Client: Here is my target, a NIPSNAP domain-containing protein from the Terrabacteria group: MIYRMRIYTAVPENLPAFHEFFRDWLLPVQLRHGARLVGRWETEDGRVVAVWEYDSREAYEQVEAAVRADPDARRAQEHRAGLPPLFTSREEVFMQARPGN

And here is the starting binder, a nanobody, numbered sequentially rather than by an antibody scheme: EVQLVESGGGVVQPGGSLRLSCAASGFTFSDYWMSWVRQAPGKGPEWVSWISPSLGITFYADSVKGRFTISRDNSKNTLYLQMNSLRPEDTALYYCARDASPDDGEPYDYSSQGTLVTVSS

Here is the predicted structure of the unmutated complex.
């Protein structure tokens, strides 16, 4: 098992649009190809955090390749271009579970 | 800071070959999906190809399948595009990009300035 954390510094006034875009346009494509969402949160200081779970780094690459090839991923990118700015930065951290966590 | 510096562009006759290189620095190259993108005169950007971080999973636009090959050398932080059987319609500004995940809808984070490829007799 590996975990992939995404961290976004959100534009506060556009948080509802960010969550709606994720729910309606991004998540369905990910789930269809076998990505597993552990959770998604807002922090008290205005960040959005999502954690994804994969069987391995290789499984992540295979799932991500399938998502990138799905026409609905392209449609989501086109829809995103018509939205206001949703975030000012993004980060990606790969993590392994450790004993005692 | 993230930097992507491409090279290898030029003028070539139809049927010729070129190899583009893109040197990456300022980030862990082996963690990222990488792309080649081109923009022909008077047209919008077109994704040419992408390659996965470690497994070598690749994608090619229909217009270049069988003629172009994307590759990477993670030990040298370098991305390549081998272009064979070049045609006049391949004339464009070619640039490399650090791809973003489709989980946020942005196409890529950083791109190079581009190198011109001109295919003419």
């Amino acid at each position: 098992m590996i975990y992939r954390m995404r961290i976004y510094t959100a534009v506060p006034e556009n948080l509802p649009a960010f969550h709606e875009f994720f729910r309606d346009w991004l998540l369905p494509v990910q789930l269809r190809h076998g990505a597993r969402l552990v959770g998604r949160w807002e922090t008290e200081d205005g960040r959005v955090v999502a954690v994804w779970e994969y069987d391995s780094r290789e499984a992540y690459e295979q799932v991500e390749a399938a998502v990138r090839a799905d026409p609905d991923a392209r449609r989501a990118q086109e829809h995103r271009a018509g939205l206001p700015p949703l975030f000012t930065s993004r980060e990606e951290v790969f993590m392994q579970a450790r004993p005692g966590n | 800071e993230v930097q992507l510096v491409e090279s290898g562009g030029g003028v070539v006759q139809p049927g010729g070959s070129l190899r583009l290189s893109c040197a990456a620095s300022g980030f862990t190259f082996s963690d990222y999906w990488m792309s080649w993108v081109r923009q022909a005169p008077g047209k919008g950007p077109e994704w040419v190809s992408w390659i996965s971080p470690s497994l070598g999973i690749t994608f090619y636009a229909d217009s270049v399948k069988g003629r172009f090959t994307i590759s990477r050398d993670n030990s040298k932080n370098t991305l390549y595009l081998q272009m064979n059987s070049l045609r006049p319609e391949d004339t464009a500004l070619y640039y490399c990009a650090r791809d973003a995940s489709p989980d946020d809808g942005e196409p890529y984070d950083y791109s190079s300035q581009g190198t011109l490829v001109t295919v003419s007799s």

Where does it sit?

Consultant: Every structure and binding effect we discuss is computed, not measured. The binder's Trp33, Trp50 and residues 52 to 57 cover a target helix bearing Glu61, Glu64, Ala65 and Arg68. Its long, acidic third loop reaches the target's strands at Arg4, Arg6, Tyr8 and Arg90. This design is our template until a variant improves on it.

Client: Binder Ser101 hydrogen-bonds to target Arg4 and Glu64. How does glutamate in its place look for binding?

Consultant: Unremarkable, with predicted binding unchanged. Glutamate forms salt bridges to target Arg4 and Arg68 but lies near Glu64 and Glu92, so attraction and repulsion may cancel.

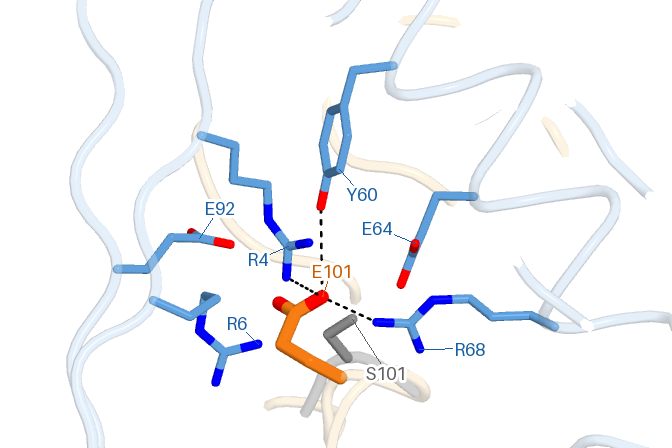
Glutamate (orange, new) in place of Ser101 (gray, old), with target Arg4, Glu64, Arg68 and Glu92 in blue. In every panel, a dashed line is a polar contact in that particular model; the discussion ignores those that don't recur across predictions.

Client: Binder Pro53 touches target Glu61, and Pro102 touches target Glu64, Val67 and Arg68. Is binding worse with serine in place of Pro53 and phenylalanine in place of Pro102?

Consultant: Yes, it is predicted to be worse. Serine hydrogen-bonds to Glu61 and phenylalanine reaches a hydrophobic patch around target Leu26, while binder Trp33 loses its hydrogen bond to target Tyr60. This pair alone cannot tell us which mutation is responsible.

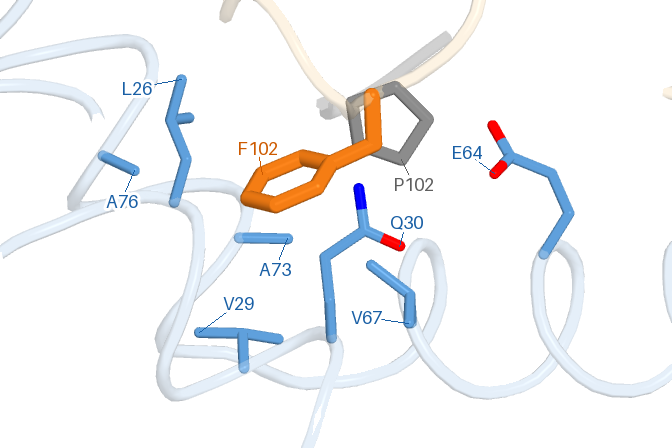
Phenylalanine in place of Pro102, with target Leu26, Val29, Val67 and Ala73.

Client: Does histidine in place of Ser101, the partner of target Arg4 and Glu64, cost us anything?

Consultant: No cost; modelled binding holds. Histidine keeps both hydrogen bonds and leans on target Arg6, apparently doing much the same job as serine.

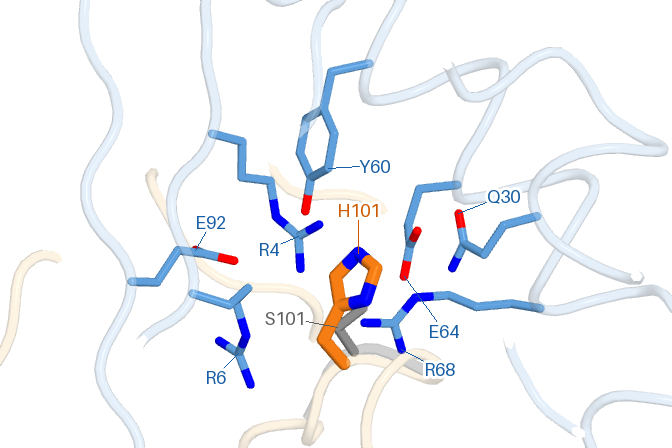
Histidine in place of Ser101, with target Arg4, Arg6 and Glu64.

Client: I'm thinking about methionine in place of Leu55, which rests against target Glu58 and Glu61. Worth it?

Consultant: Not for binding; no change is expected. Methionine finds no lasting contact, which suggests that leucine's packing there contributes little.

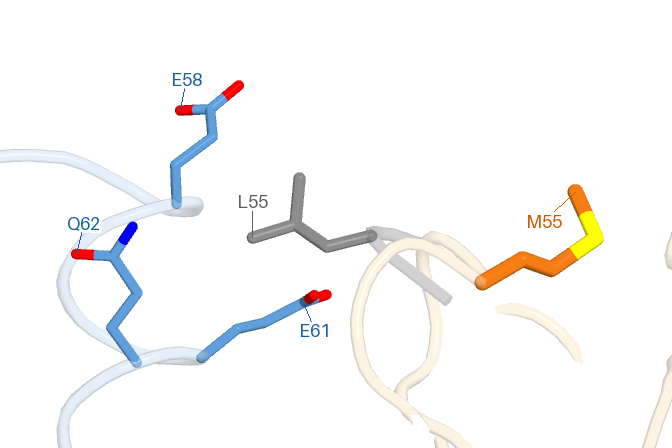
Methionine in place of Leu55, with target Glu58, Glu61 and Gln62.

Client: How does tyrosine in place of Pro53, against target Glu61, look?

Consultant: Unremarkable, with computed binding about level. Tyrosine lies against target Tyr60 and Glu61 and hydrogen-bonds to the backbone of Arg57. Contacts lost by binder Trp33 and Trp50 may offset that.

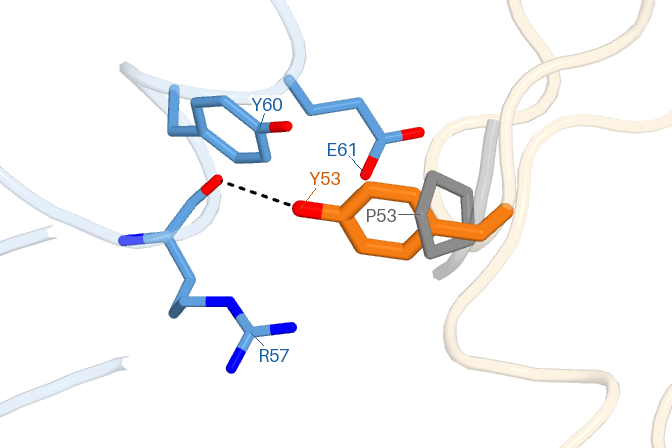
Tyrosine in place of Pro53, with target Arg57, Tyr60 and Glu61.

Client: Take tyrosine in place of Pro53 again, plus glutamate in place of Gly105, which only grazes target Phe21, Leu26, Gln77 and Arg80. Is that a worse binder than the template?

Consultant: Yes, far worse in the prediction. The new glutamate meets target Phe87, and binder Glu106 loses its salt bridge to target Arg80. Since the tyrosine alone is neutral, suspicion falls on the glutamate, at least in this pairing. The loop may need glycine's small size or flexibility.

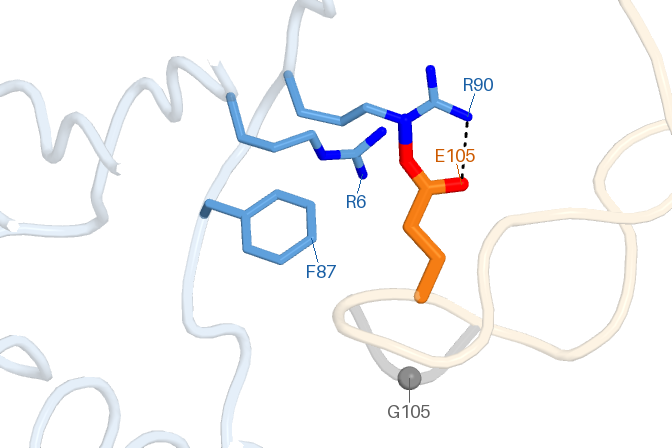
Glutamate in place of Gly105, with target Arg6, Phe87 and Arg90, and the old binder overlaid on the new pose.

Client: Does phenylalanine in place of Pro102 cost anything by itself, given proline's contacts with target Glu64, Val67 and Arg68?

Consultant: No, it gains predicted binding, and this becomes the template. The ring settles among target Leu26, Val29, Gln30, Val67, Ala73 and Ala76, probably burying hydrophobic surface that proline cannot reach. That points to serine at binder position 53 as the liability in the earlier pair.

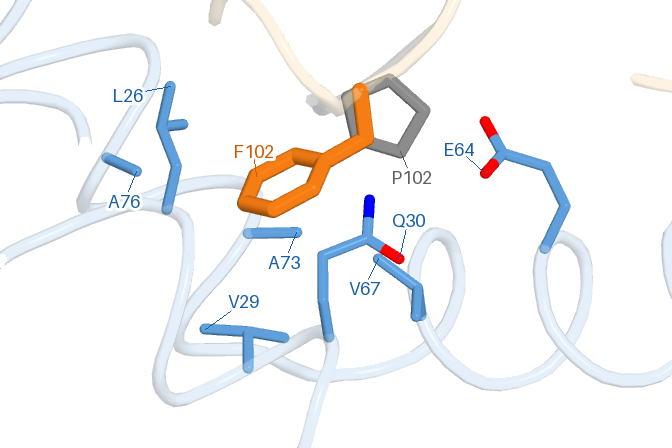
Phenylalanine in place of Pro102, with target Leu26, Val29, Gln30, Val67, Ala73 and Ala76.

Client: Binder Leu55 touches target Glu58 and Glu61, and Ile57 touches target Gln62 and Ala65. Are threonine in place of Leu55 and valine in place of Ile57 worth it?

Consultant: Probably not; binding is predicted to fall. Threonine gains a hydrogen bond to Glu61, but binder Ser52 loses its own. The shorter side chains also give up Glu58 and Gln62, so together they may cover the helix too thinly.

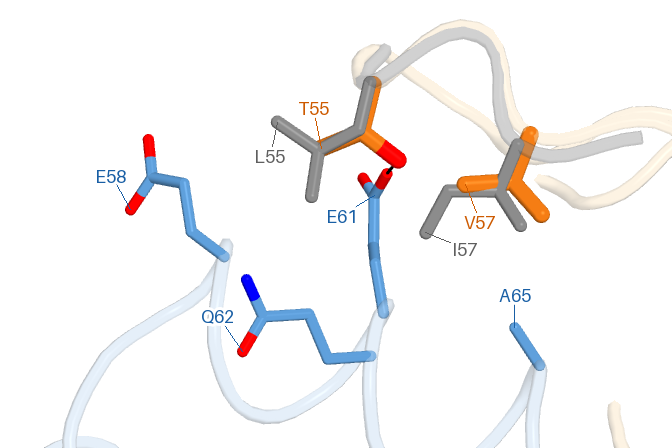
Threonine in place of Leu55 and valine in place of Ile57, with target Glu58, Glu61, Gln62 and Ala65.

Client: Binder Phe102 fills the hydrophobic patch, while Asp103 forms salt bridges to target Arg4 and Arg6 and a hydrogen bond to Tyr8. How do isoleucine in place of Phe102 and glycine in place of Asp103 look?

Consultant: Neutral, with predicted binding about the same. Isoleucine touches target Arg68, Ala73 and Gln77, and glycine gives up the salt bridges. New contacts from binder Ala100 to target Arg6 and Arg90 may compensate, though the contacts don't fully explain it.

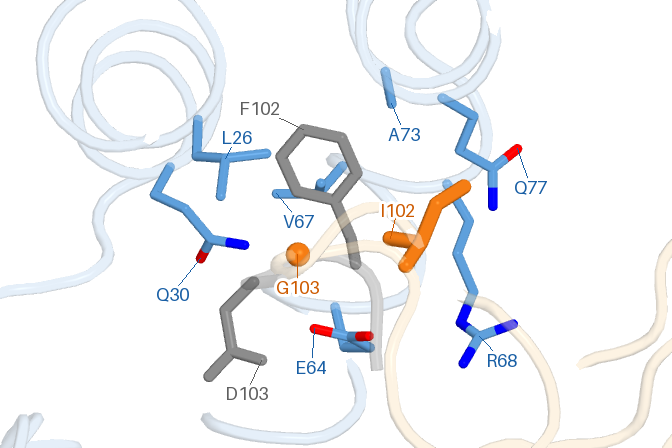
Isoleucine in place of Phe102 and glycine in place of Asp103, with target Leu26, Arg68, Ala73 and Gln77.

Client: Binder Trp33 spans target Glu61, Glu64, Ala65 and Arg68 and hydrogen-bonds to Tyr60. Is binding worse with histidine in its place?

Consultant: Yes, modelled binding is worse. Histidine touches only Tyr60 and Glu64. A smaller, more polar ring probably covers this face of the helix less well.

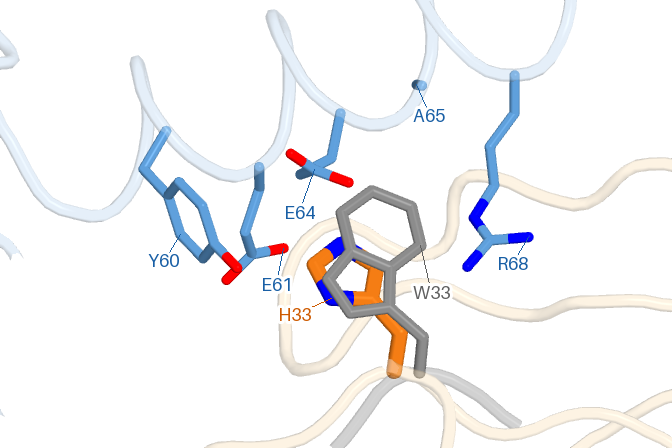
Histidine in place of Trp33, with target Tyr60, Glu61, Glu64, Ala65 and Arg68.

Client: Do aspartate in place of Pro53, beside target Glu61, and isoleucine in place of Asp103, paired with target Arg4 and Arg6, cost us anything?

Consultant: Yes, a large loss of binding is predicted. The new aspartate pairs with target Arg57 but sits near the like charge of Glu61. Isoleucine touches Arg4 and Arg6 without balancing their charge. Either mismatch could contribute.

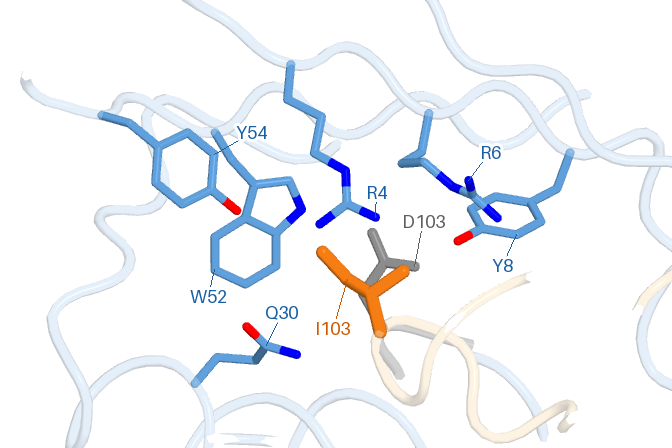
Isoleucine in place of Asp103, with target Arg4, Arg6, Gln30 and Trp52.

Client: Binder Ile57 lies against target Gln62 and Ala65, and Asp99 forms a salt bridge to target Arg68. Would proline in place of Ile57 and isoleucine in place of Asp99 be worthwhile?

Consultant: Probably not; binding is predicted to fall steeply. The variant cannot be placed reliably on the target, so there are no new contacts to interpret. Proline might distort the backbone, and isoleucine cannot make the salt bridge, but either explanation is conjecture.

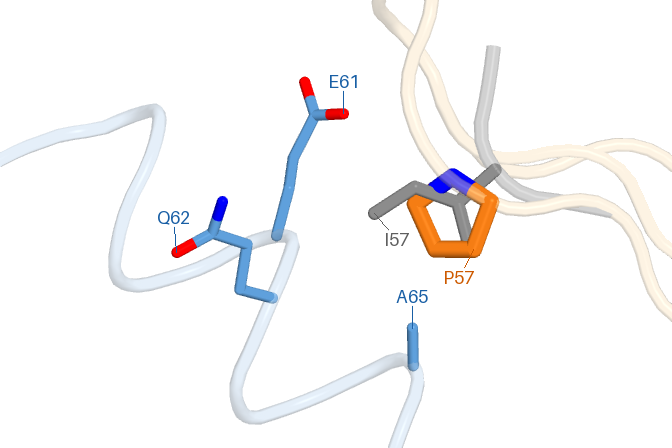
Proline in place of Ile57, overlaid on the earlier design's pose, with target Glu61, Gln62 and Ala65.

Client: Binder Glu106 pairs with target Arg80 and touches Phe87 and Arg90, while binder Pro107 has a backbone hydrogen bond to Arg90. How do methionine in place of Glu106 and isoleucine in place of Pro107 look?

Consultant: Promising: predicted binding improves, and both join the template. Methionine rests on target Phe87 and isoleucine on target Gln77. Binder Asp103 also shifts, losing its bridge to target Arg6 and bonding to Gln30. Nonpolar contact may suit this edge of the site, though neither mutation can be credited alone.

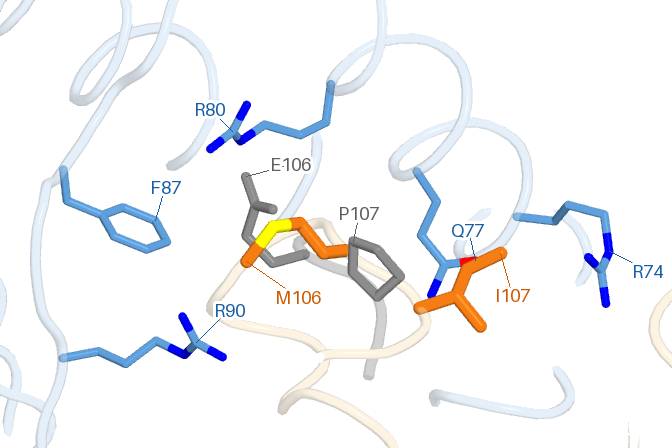
Methionine in place of Glu106 and isoleucine in place of Pro107, with target Gln77, Arg80, Phe87 and Arg90.

Client: Binder Asp103 now pairs with target Arg4 and bonds to Tyr8 and Gln30, but sits near the negative Glu64. Is the binder worse with tyrosine in its place?

Consultant: Yes, it is expected to bind worse. Tyrosine leans on target Leu26, which seems a poor exchange for the salt bridge and hydrogen bonds.

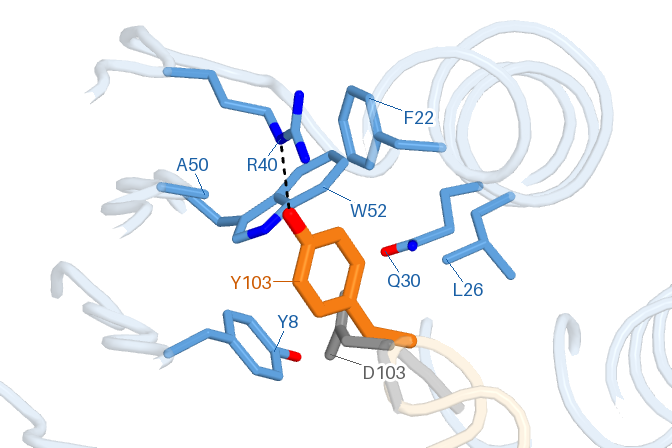
Tyrosine in place of Asp103, with target Tyr8, Leu26, Gln30 and Trp52.

Client: Binder Trp50 covers target Ala65, Arg68 and Ala69. Does glutamine in its place, together with tyrosine in place of Asp103, cost us binding?

Consultant: Yes, the computed loss is large. Glutamine hydrogen-bonds to Arg68 but leaves the alanines, and tyrosine touches target Leu26 and Gln30. The drop exceeds that from tyrosine alone, suggesting that tryptophan's broad face matters.

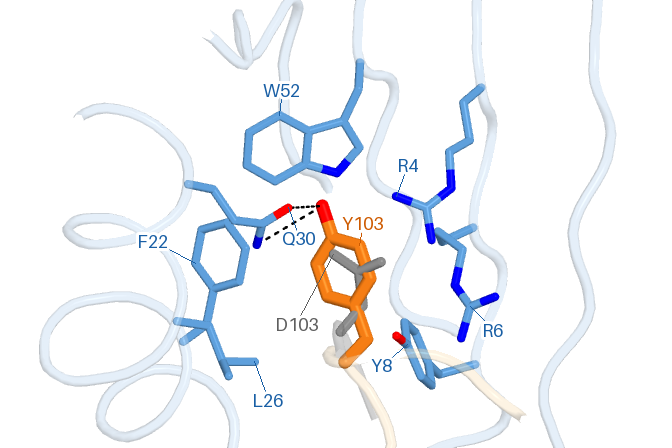
Tyrosine in place of Asp103, with target Arg4, Tyr8, Leu26 and Gln30.

Client: I'm considering phenylalanine in place of Ser52, which hydrogen-bonds to target Glu61. Worth it?

Consultant: Probably not; a sharp fall in binding is predicted. The ring touches target Glu61 and Ala65 but cannot make that bond, and binder Trp33 and Trp50 both lose contact with Ala65. Its bulk probably crowds those neighbours.

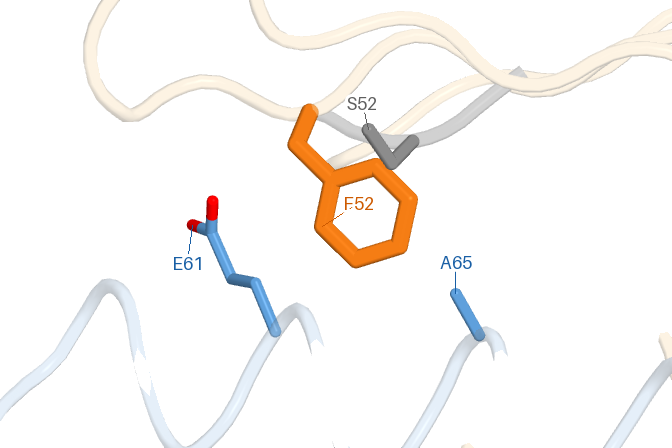
Phenylalanine in place of Ser52, with target Glu61 and Ala65.

Client: Binder Ser101 bonds to target Arg4, and Met106 rests on target Phe87. How do glycine in place of Ser101 and glutamate in place of Met106 look?

Consultant: Poor; modelled binding deteriorates. Glutamate regains the salt bridge to target Arg80, but glycine makes little contact, and binder Ala100 loses its backbone bond to target Arg68. A looser loop or the loss of methionine could be responsible.

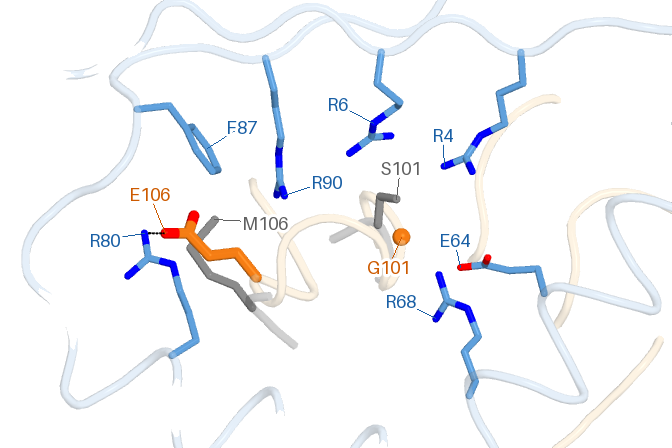
Glycine in place of Ser101 and glutamate in place of Met106, with target Arg4, Arg68, Arg80 and Phe87.

Client: Binder Trp33 lies across target Glu61, Glu64, Ala65 and Arg68, and Ser101 still bonds to target Arg4. With phenylalanine in place of Trp33 and proline in place of Ser101, is binding worse than the template's?

Consultant: No, it is predicted to be better, and this becomes the template. Phenylalanine keeps Glu64, Ala65 and Arg68, proline only brushes the target, and binder Asp103 gains a hydrogen bond to target Trp52. The ring may preserve packing that histidine loses, while proline may stiffen the loop, but their effects cannot be separated.

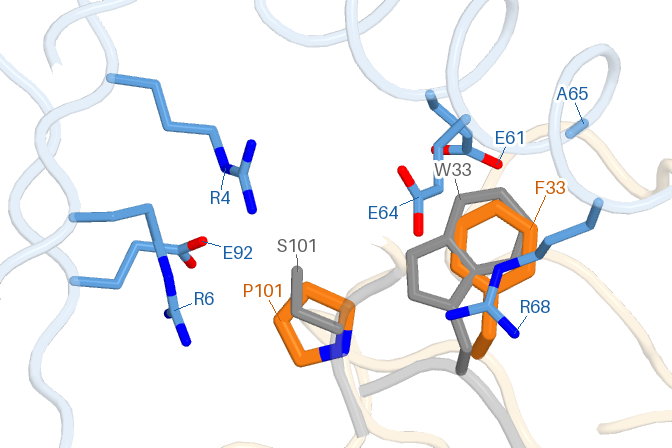
Phenylalanine in place of Trp33 and proline in place of Ser101, with target Arg4, Glu64, Ala65 and Arg68.

Client: Binder Ser52 bonds to target Glu61, and Phe102 occupies the patch around target Leu26 and Val67. Do tyrosine in place of Ser52 and asparagine in place of Phe102 cost anything?

Consultant: Yes, predicted binding drops heavily, and no trustworthy arrangement of the complex emerges. Tyrosine may crowd position 52 as phenylalanine seems to, and asparagine is a polar substitute in a greasy patch, but there are no contacts to confirm either idea.

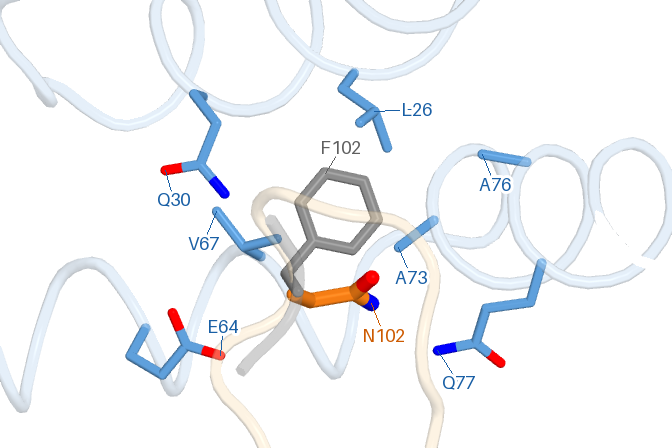
Asparagine in place of Phe102, with target Leu26, Val67, Ala73 and Ala76.

Client: Which design comes out best overall?

Consultant: The one carrying Phe33, Pro101, Phe102, Met106 and Ile107. It is predicted to bind far better than the start, with a confidently modelled interface. Its sequence is: EVQLVESGGGVVQPGGSLRLSCAASGFTFSDYFMSWVRQAPGKGPEWVSWISPSLGITFYADSVKGRFTISRDNSKNTLYLQMNSLRPEDTALYYCARDAPFDDGMIYDYSSQGTLVTVSS

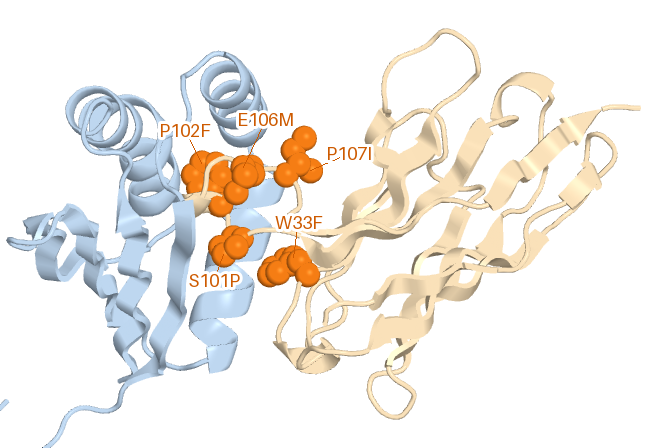
The whole final complex, with the target pale blue, the binder pale orange and side chains that differ from the start as orange spheres.

Client: So what does this target want from a binder?

Consultant: The predictions favor a hydrophobic side chain at binder position 102, where phenylalanine reaches target Leu26, Val29, Val67, Ala73 and Ala76 and helps by itself. They favor large, hydrophobic aromatic rings at binder positions 33 and 50 over target Ala65 and Arg68, with Leu55 and Ile57 extending the binder's cover, and small hydrogen-bonding side chains at 52 and 54 facing target Glu61.

In the binder's long loop, the favored design keeps aspartates opposite the target's arginines: 99 with Arg68, 103 with Arg4, 104 with Arg6 and Arg90, and 109 with Arg90. Not every salt bridge is needed, though. Nonpolar residues at 106 and 107 are favored as a pair, as is proline at 101 with phenylalanine at 33.

On the binder, the predictions argue against bulk at 52, histidine at 33 and tyrosine at 103. From combined mutations, and so less certainly, they also discourage glutamine at 50, serine at 53 and glutamate in place of Gly105.